# Mutating a minibinder against a Tat pathway signal protein

The target is a Tat pathway signal protein, or possibly one domain of it.

Target sequence: MRRRDLFALGTLAVAATAAGSASAGGPTSSSGTVAPSLNIAGVGVPIIAGGRIRNYVFVTLRLTLGSGQTPEMMRAKEPYYRDALVRQAHRTPFVLADDWTRVDSEAISAWLMRAAPSISGAGSIASAEVALQTPRRRTGVRPV

Starting binder sequence: QDERRVLRSRVNDVVAIVAMEYPDITVEREEKLAEKLIKLVQEGKVKSPEEIEEAARKIIKEI

Computed backbone of the complex, before any changes:
Amino acid sequence: MRRRDLFALGTLAVAATAAGSASAGGPTSSSGTVAPSLNIAGVGVPIIAGGRIRNYVFVTLRLTLGSGQTPEMMRAKEPYYRDALVRQAHRTPFVLADDWTRVDSEAISAWLMRAAPSISGAGSIASAEVALQTPRRRTGVRPV
Amino acid sequence: QDERRVLRSRVNDVVAIVAMEYPDITVEREEKLAEKLIKLVQEGKVKSPEEIEEAARKIIKEI
């Protein structure tokens, strides 16, 4: 059940003459490869609205490393990622319209993927996510 | 430029803690606090996180 893709783009799905599913190399352990990752914890992202700081949300970023990257080399870039995220949040806030206790985590992830080439090199991260977020204020902050 | 980014990173965590004690602080005032703290760290006048926080609490009252 490996990737034996006899895929012909065309009008018909012809019967494949390739070997069937019997090509399994034996082990089912072909899954389970874990790409190295870097966690950047405790980044205080400001929630800015109307020119004022309404809250801070402390985030943990998980960066899945690209091929050939080591956690050690990438860890040296942690202060640059911390600074870049906070600076970006001041320029173009990652704020949800209806919830000032959370960040727009999809926007952060997308922006990190765009910023990573200038911070740590082209292809240096394979993916970015906000793994954890903790608001400084959980109540008493309401969008207008 | 790269050095300033690293120093700002070290300061930002303290700014978030201290600035949050001032409800609805303006972005301008928060950024002024950060800039003054970065200068103190660059001059070697504060080093530890505790020293940076103490300085932040004094500075925020003055600006």

All structures and binding effects described here are computed predictions, and experiments might show something different.

## Round 1: A16F and E30D

In the binder's first helix, A16 rests against target Y56 and F58. In the second, E30 touches target I53 and H90 and hydrogen-bonds to Y56 and H90. Given A16F and E30D, predicted binding drops sharply from that of the starting sequence, which remains the working design.

F16 additionally reaches target G44, while the shorter D30 loses the bond to Y56. Binder N12 and D13 also part from target V86 and R82, suggesting that the rigid ring displaces the first helix, although either mutation could contribute.

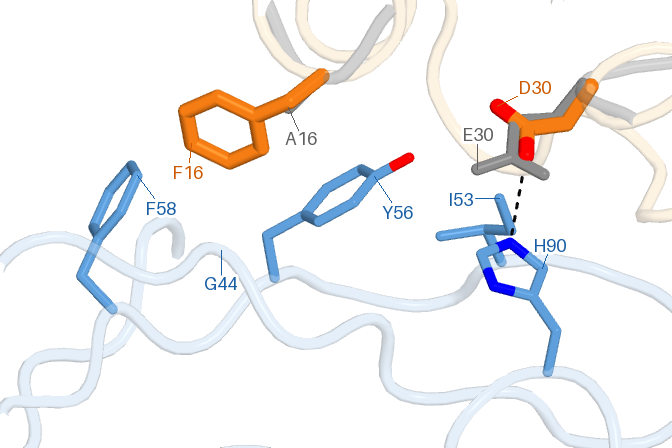
A16F and E30D near target Y56, F58 and H90, with the old binder laid onto the new pose, old side chains gray, new ones orange and target residues blue. Here and below, any dashes link polar atoms that lie close in one sampled model; the discussion ignores those that don't recur across predictions.

## Round 2: I25E and E30L

Binder loop residue I25 meets target I53 through both its side chain and a backbone hydrogen bond, while E30 bonds to target Y56 and H90. The predicted outcome for I25E and E30L, compared with the working design, is a loss.

E25 keeps the backbone bond but gives up the nonpolar contact, and L30 lies against I53 and Y56 without hydrogen bonding. A carboxylate is probably a poor neighbour for isoleucine, but the two effects cannot be separated.

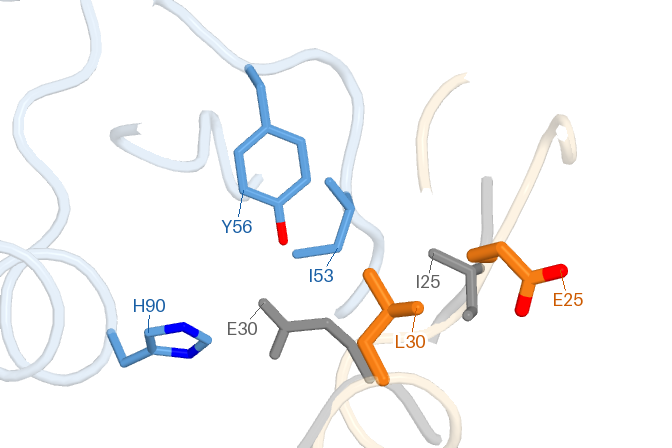
I25E and E30L with target I53, Y56 and H90.

## Round 3: V6A and E30K

V6, early in the binder's first helix, sits against target P79 and Y80. It is shortened while E30, beside target H90, has its charge reversed. The predicted change in binding is a decrease.

A6 only grazes P79, and binder S9 and N12 lose their contacts with the same target helix. K30 still bonds to H90, though not to Y56. Lost nonpolar coverage of P79 and Y80 is a plausible cause, as is the lysine.

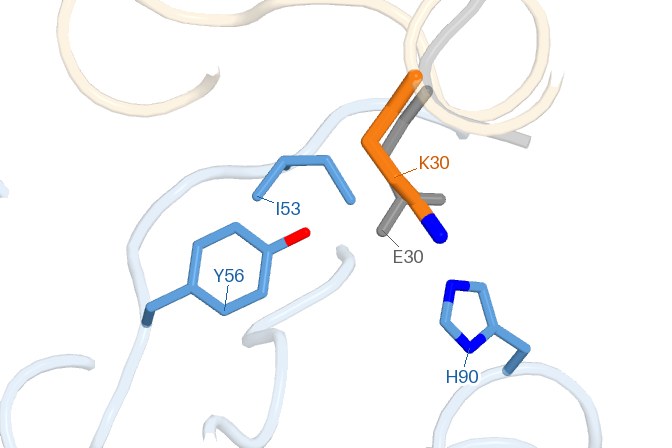
E30K with target I53, Y56 and H90.

## Round 4: M20N and E30P

Binder M20 lies against target Y56 and R136, and E30 bonds to Y56 and H90. Given M20N and E30P, modelled binding stays about level, and neither is retained.

N20 keeps both neighbours. P30 touches only target I53, while binder E31 takes up a hydrogen bond to H90. The bonds made by E30 thus appear replaceable.

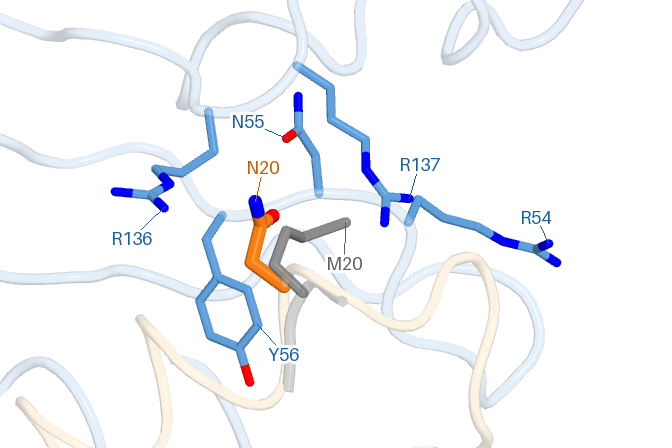
M20N among target R54, Y56, R136 and R137.

## Round 5: D2E and R5N

Near the binder's N-terminus, D2 brushes target Y80 and R5 leans on target D83. Against the working design, the predicted outcome for D2E and R5N is essentially a tie, so the design is unchanged.

E2 hydrogen-bonds to Y80 and N5 touches both Y80 and D83, while binder V27 loses target I53. New bonds at a chain end may be worth little because they compete with water.

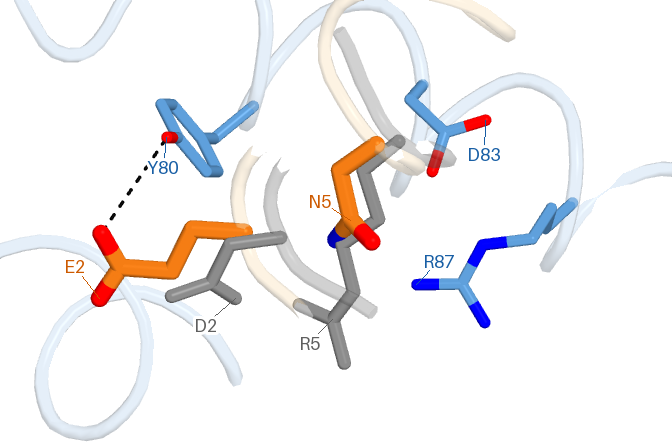
D2E and R5N with target Y80, D83 and R87.

## Round 6: S9R and M20K

Both mutations put long, positive side chains on the binder's first helix, where S9 touches target P79 and M20 touches target Y56 and R136. The predicted change in binding is a large decrease.

The model cannot place this variant reliably, so its contacts are unknown. Crowding and repulsion are reasonable guesses, since position 9 lies near target R82 and position 20 near R136.

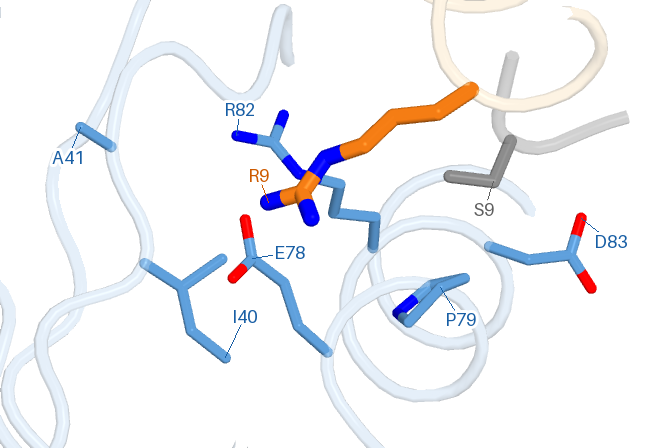
S9R laid onto the earlier design's pose, near target P79, R82 and D83.

## Round 7: M20P and E30S

The binder again gives up M20, next to target Y56 and R136, and E30, which bonds to Y56 and H90. Given M20P and E30S, predicted binding rises, and this variant becomes the working design.

P20 retains methionine's neighbours, S30 only skims target I53 and Y56, and binder S9 gains target D83. Compact side chains may let the binder settle more comfortably, but the contacts do not clearly explain the gain or assign it to either mutation.

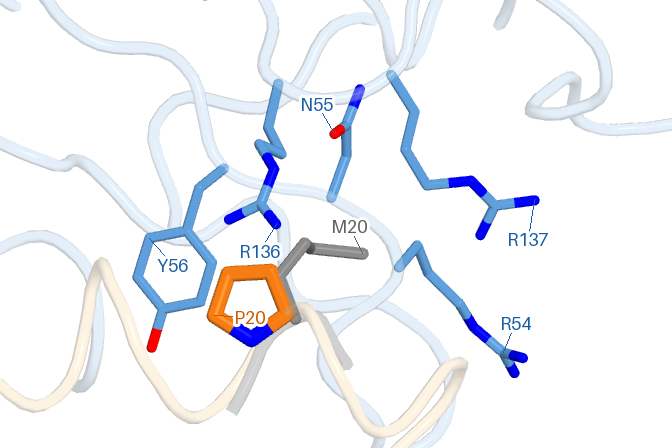
M20P among target R54, Y56, R136 and R137.

## Round 8: R8L and I25V

Binder R8 forms a salt bridge with target D83 while lying close to the like-charged R87. Binder I25 holds target I53. The predicted outcome for R8L and I25V, relative to the new working design, is a heavy loss.

No dependable binding arrangement emerges. Leucine would remove the repulsion from R87 but cannot form the salt bridge, which may matter more. Valine's shorter reach could add to the cost.

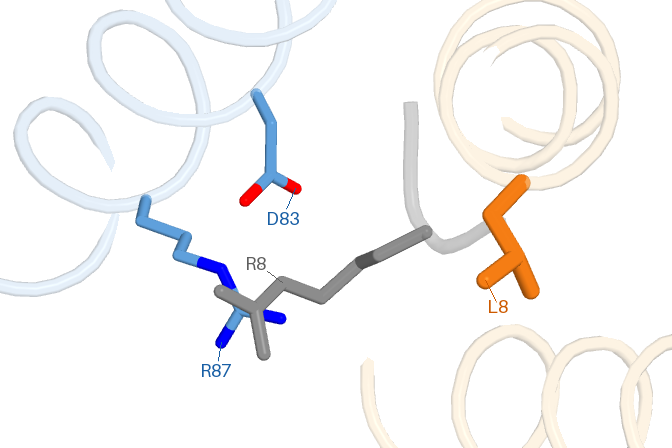
R8L with target D83 and R87.

## Round 9: A16L and I17V

Binder A16 sits against target Y56 and F58, while the adjacent I17 has no lasting contact with the target. The computed change in binding for A16L and I17V is a steep decrease.

L16 touches target G44 and Y56 but loses F58, and V17 stays off the interface. Binder S9, N12 and D13 lose their respective contacts with target D83, V86 and R82. As in round 1, a bulky residue at position 16 seems to push the helix away.

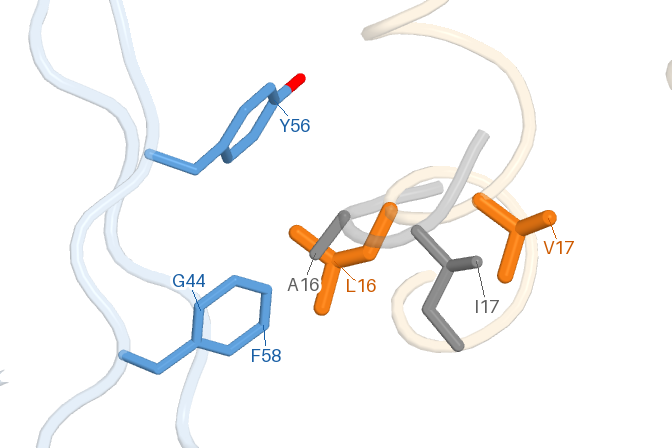
A16L and I17V with target G44, Y56 and F58.

## Round 10: V15P and P49A

V15, within the binder's first helix, lightly touches target Y56. P49, in its third helix, makes no persistent target contact. Given V15P and P49A, predicted binding drops sharply.

The variant has no trustworthy modelled position on the target. Proline lacks the amide hydrogen needed in the middle of a helix and may distort this one. Its acceptance at position 20 could reflect that site's place near the helix end.

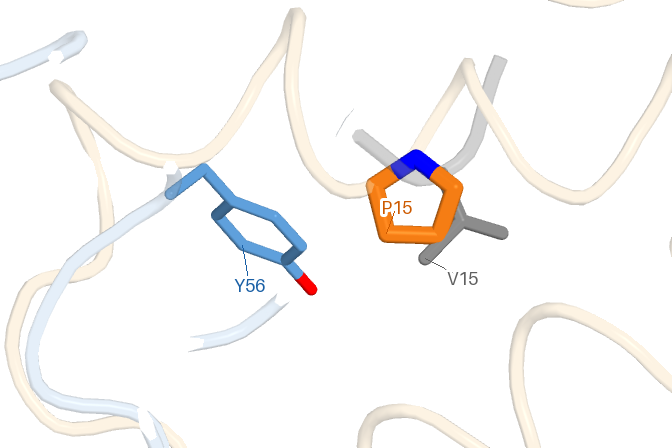
V15P with target Y56.

## Round 11: A16L and P49V

Leucine again replaces binder A16, beside target Y56 and F58, and valine replaces P49, away from the interface. Compared with the working design, the predicted outcome is a large loss.

L16 again trades F58 for G44, and V49 remains clear of the target. Binder V6, R8 and S9 lose close contacts with target Y80, D83 and P79. A similar result with different partner mutations points to leucine as the likely cause.

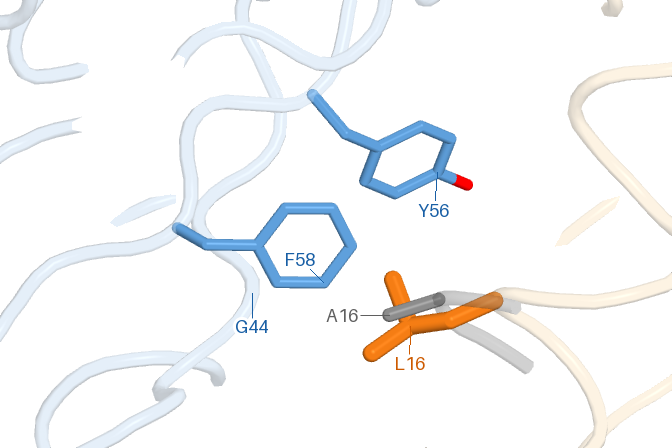
A16L with target G44, Y56 and F58.

## Round 12: V15T and P49A

Binder V15, at the fringe of target Y56, becomes the similarly shaped but polar threonine, and the distant P49 becomes alanine. The predicted change in binding is a decrease.

Target contacts are essentially unchanged and offer no explanation, so the effect may lie in the binder's own fold. This variant differs from that of round 10 only at position 15, indicating that proline is more damaging there than threonine.

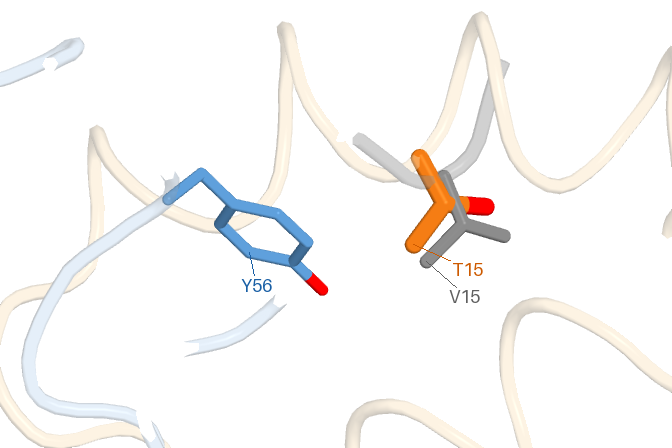
V15T with target Y56.

## Round 13: D13E and A16K

Binder D13 forms a salt bridge with target R82, and A16, one turn along, touches target Y56 and F58. Given D13E and A16K, expected binding stays roughly level, and the working design stands.

E13 preserves the bridge. K16 lies along target G44 and F58 and hydrogen-bonds to the backbone of G42, although it approaches the positive R82 and some first-helix contacts disappear. Length is evidently tolerable here in this pairing, perhaps because lysine can bend toward a polar partner.

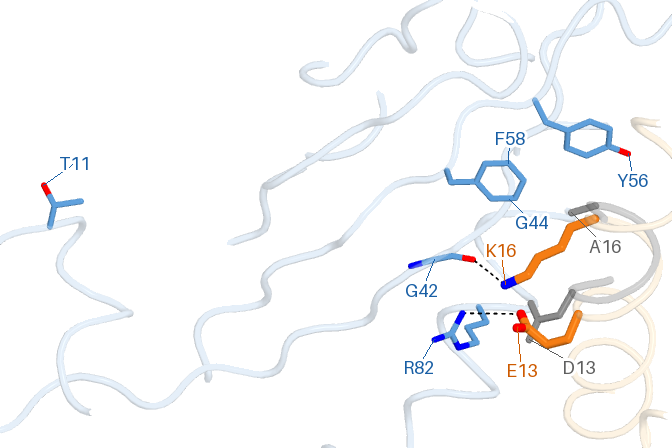
D13E and A16K near target G42, G44, F58 and R82.

## Round 14: S9A and P20A

Binder S9 touches target P79 and D83, and P20 touches target Y56 and R136. With the working design as reference, the predicted outcome for S9A and P20A is a gain, and both are carried forward.

The alanines keep those neighbours, while binder A16 gains target G44 and binder P23 gains target R137. Alanine favors helices more than serine or proline does, so a more regular first helix may fit more closely. The credit cannot be divided between them.

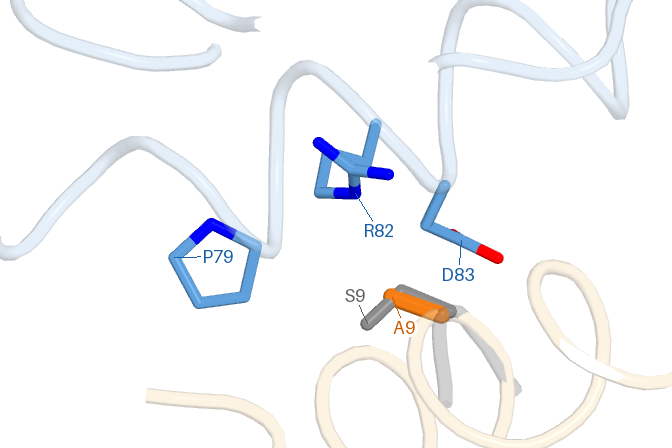
S9A with target P79, R82 and D83.

## Round 15: N12Y and E62Q

Binder N12 rests on target V86, whereas E62, near the binder's C-terminus, lies off the interface. The predicted change in binding for N12Y and E62Q is negligible, and neither is kept.

Y12 extends to target H90 and binder E31 bonds to that histidine, but binder R5 loses target D83. Q62 stays uninvolved. Position 12 seems to have room for a ring, without an evident benefit.

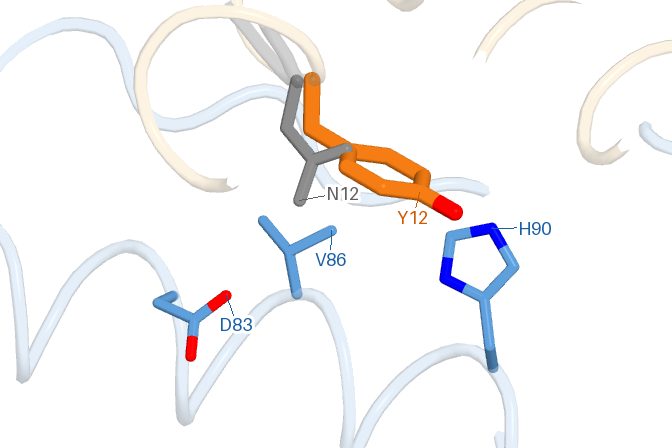
N12Y with target D83, V86 and H90.

## Round 16: A16G and V27S

Binder A16 now touches target G44, Y56 and F58. V27, in the second helix, lies against target I48, G51 and R52, with a backbone bond to G51. Given A16G and V27S, predicted binding falls steeply.

G16 makes only glancing contact with target Y56 and R136. S27 keeps I48 and the backbone bond but loses the rest. A new salt bridge from binder E21 to R136 apparently cannot offset the lost nonpolar surface, and glycine may also loosen the helix.

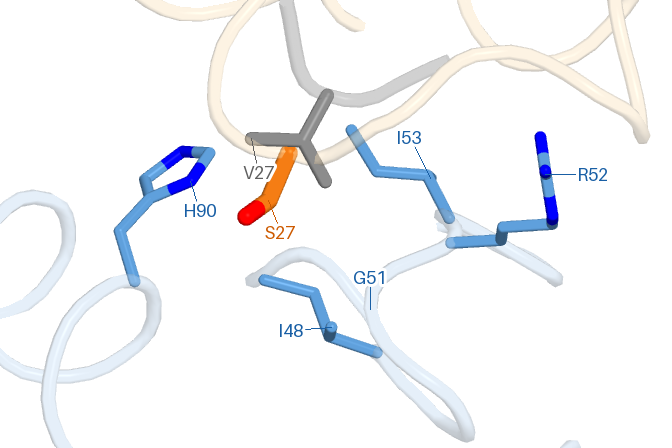
V27S with target I48, G51, R52 and I53.

## Round 17: I17E and I25V

Binder I17 now grazes target F58, and I25 binds target I53 through backbone and side chain. The predicted outcome for I17E and I25V, against the working design, is a loss.

E17 lies more fully against F58, and V25 retains both interactions, so the contacts do not account for the result. A charge beside an aromatic face, or thinner coverage of I53, could be responsible.

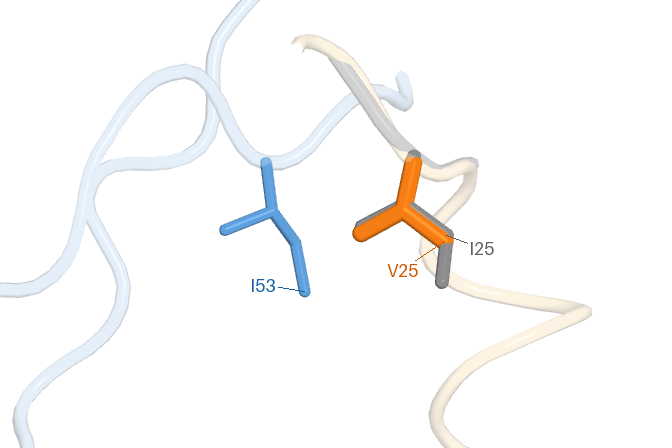
I25V with target I53.

## Round 18: D24G and I25V

In the binder's loop, D24 forms a salt bridge with target R54 and backbone hydrogen bonds with R52 and I53, while I25 also holds I53. The predicted change in binding for D24G and I25V is a decrease.

The backbone bonds and the side-chain contact with I53 survive, but the salt bridge is gone, and glycine may make the loop more mobile. Every variant carrying I25V fares worse, although that mutation is never tested alone.

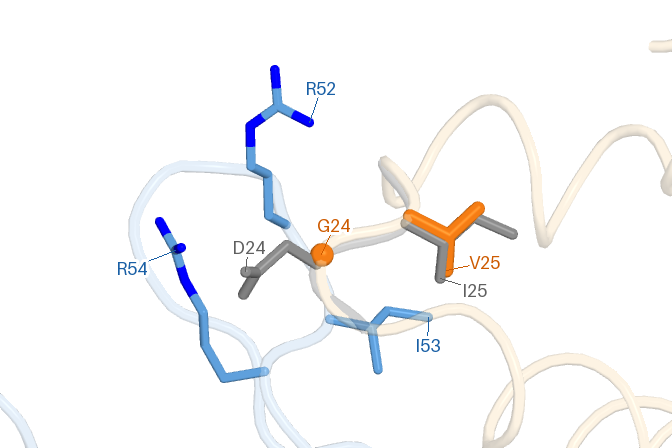
D24G and I25V with target R52, I53 and R54.

## The resulting design

The best design overall comes from round 14 and differs from the start by S9A, M20A and E30S. Its predicted binding is far better than that of the starting binder, and its interface is modelled with confidence.

Final binder sequence: QDERRVLRARVNDVVAIVAAEYPDITVERSEKLAEKLIKLVQEGKVKSPEEIEEAARKIIKEI

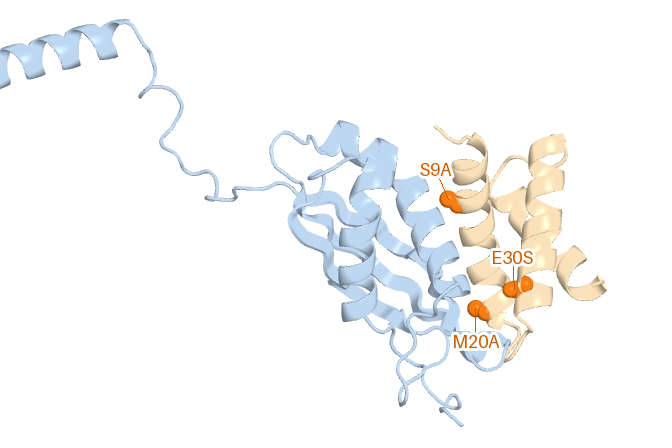
The whole final complex, with the target pale blue, the binder pale orange and side chains that differ from the start as orange spheres.

## What the predictions favor against this target

Because mutations come in pairs, these preferences are inferences. The predictions favor a regular first helix with compact side chains facing the target: valine at binder position 6 against target P79 and Y80, and alanine at 9 against P79 and D83, at 16 against G44, Y56 and F58, and at 20 against Y56 and R136.

They also favor keeping the complementary charges, with binder R8 opposite target D83, an acid at 13 opposite R82, and D24 opposite R54. The binder's loop and the start of its second helix bond through their backbone to target G51, R52 and I53, with nonpolar I25 and V27 covering I53 and I48. Serine suffices at position 30, and extra contacts from positions 2, 5 and 12 bring no clear predicted gain.

The changes to avoid, on these predictions, are phenylalanine, leucine or glycine at position 16, proline in the middle of the first helix, positive charges at 9 and 20 together, and smaller or more polar replacements for V6, I25 and V27.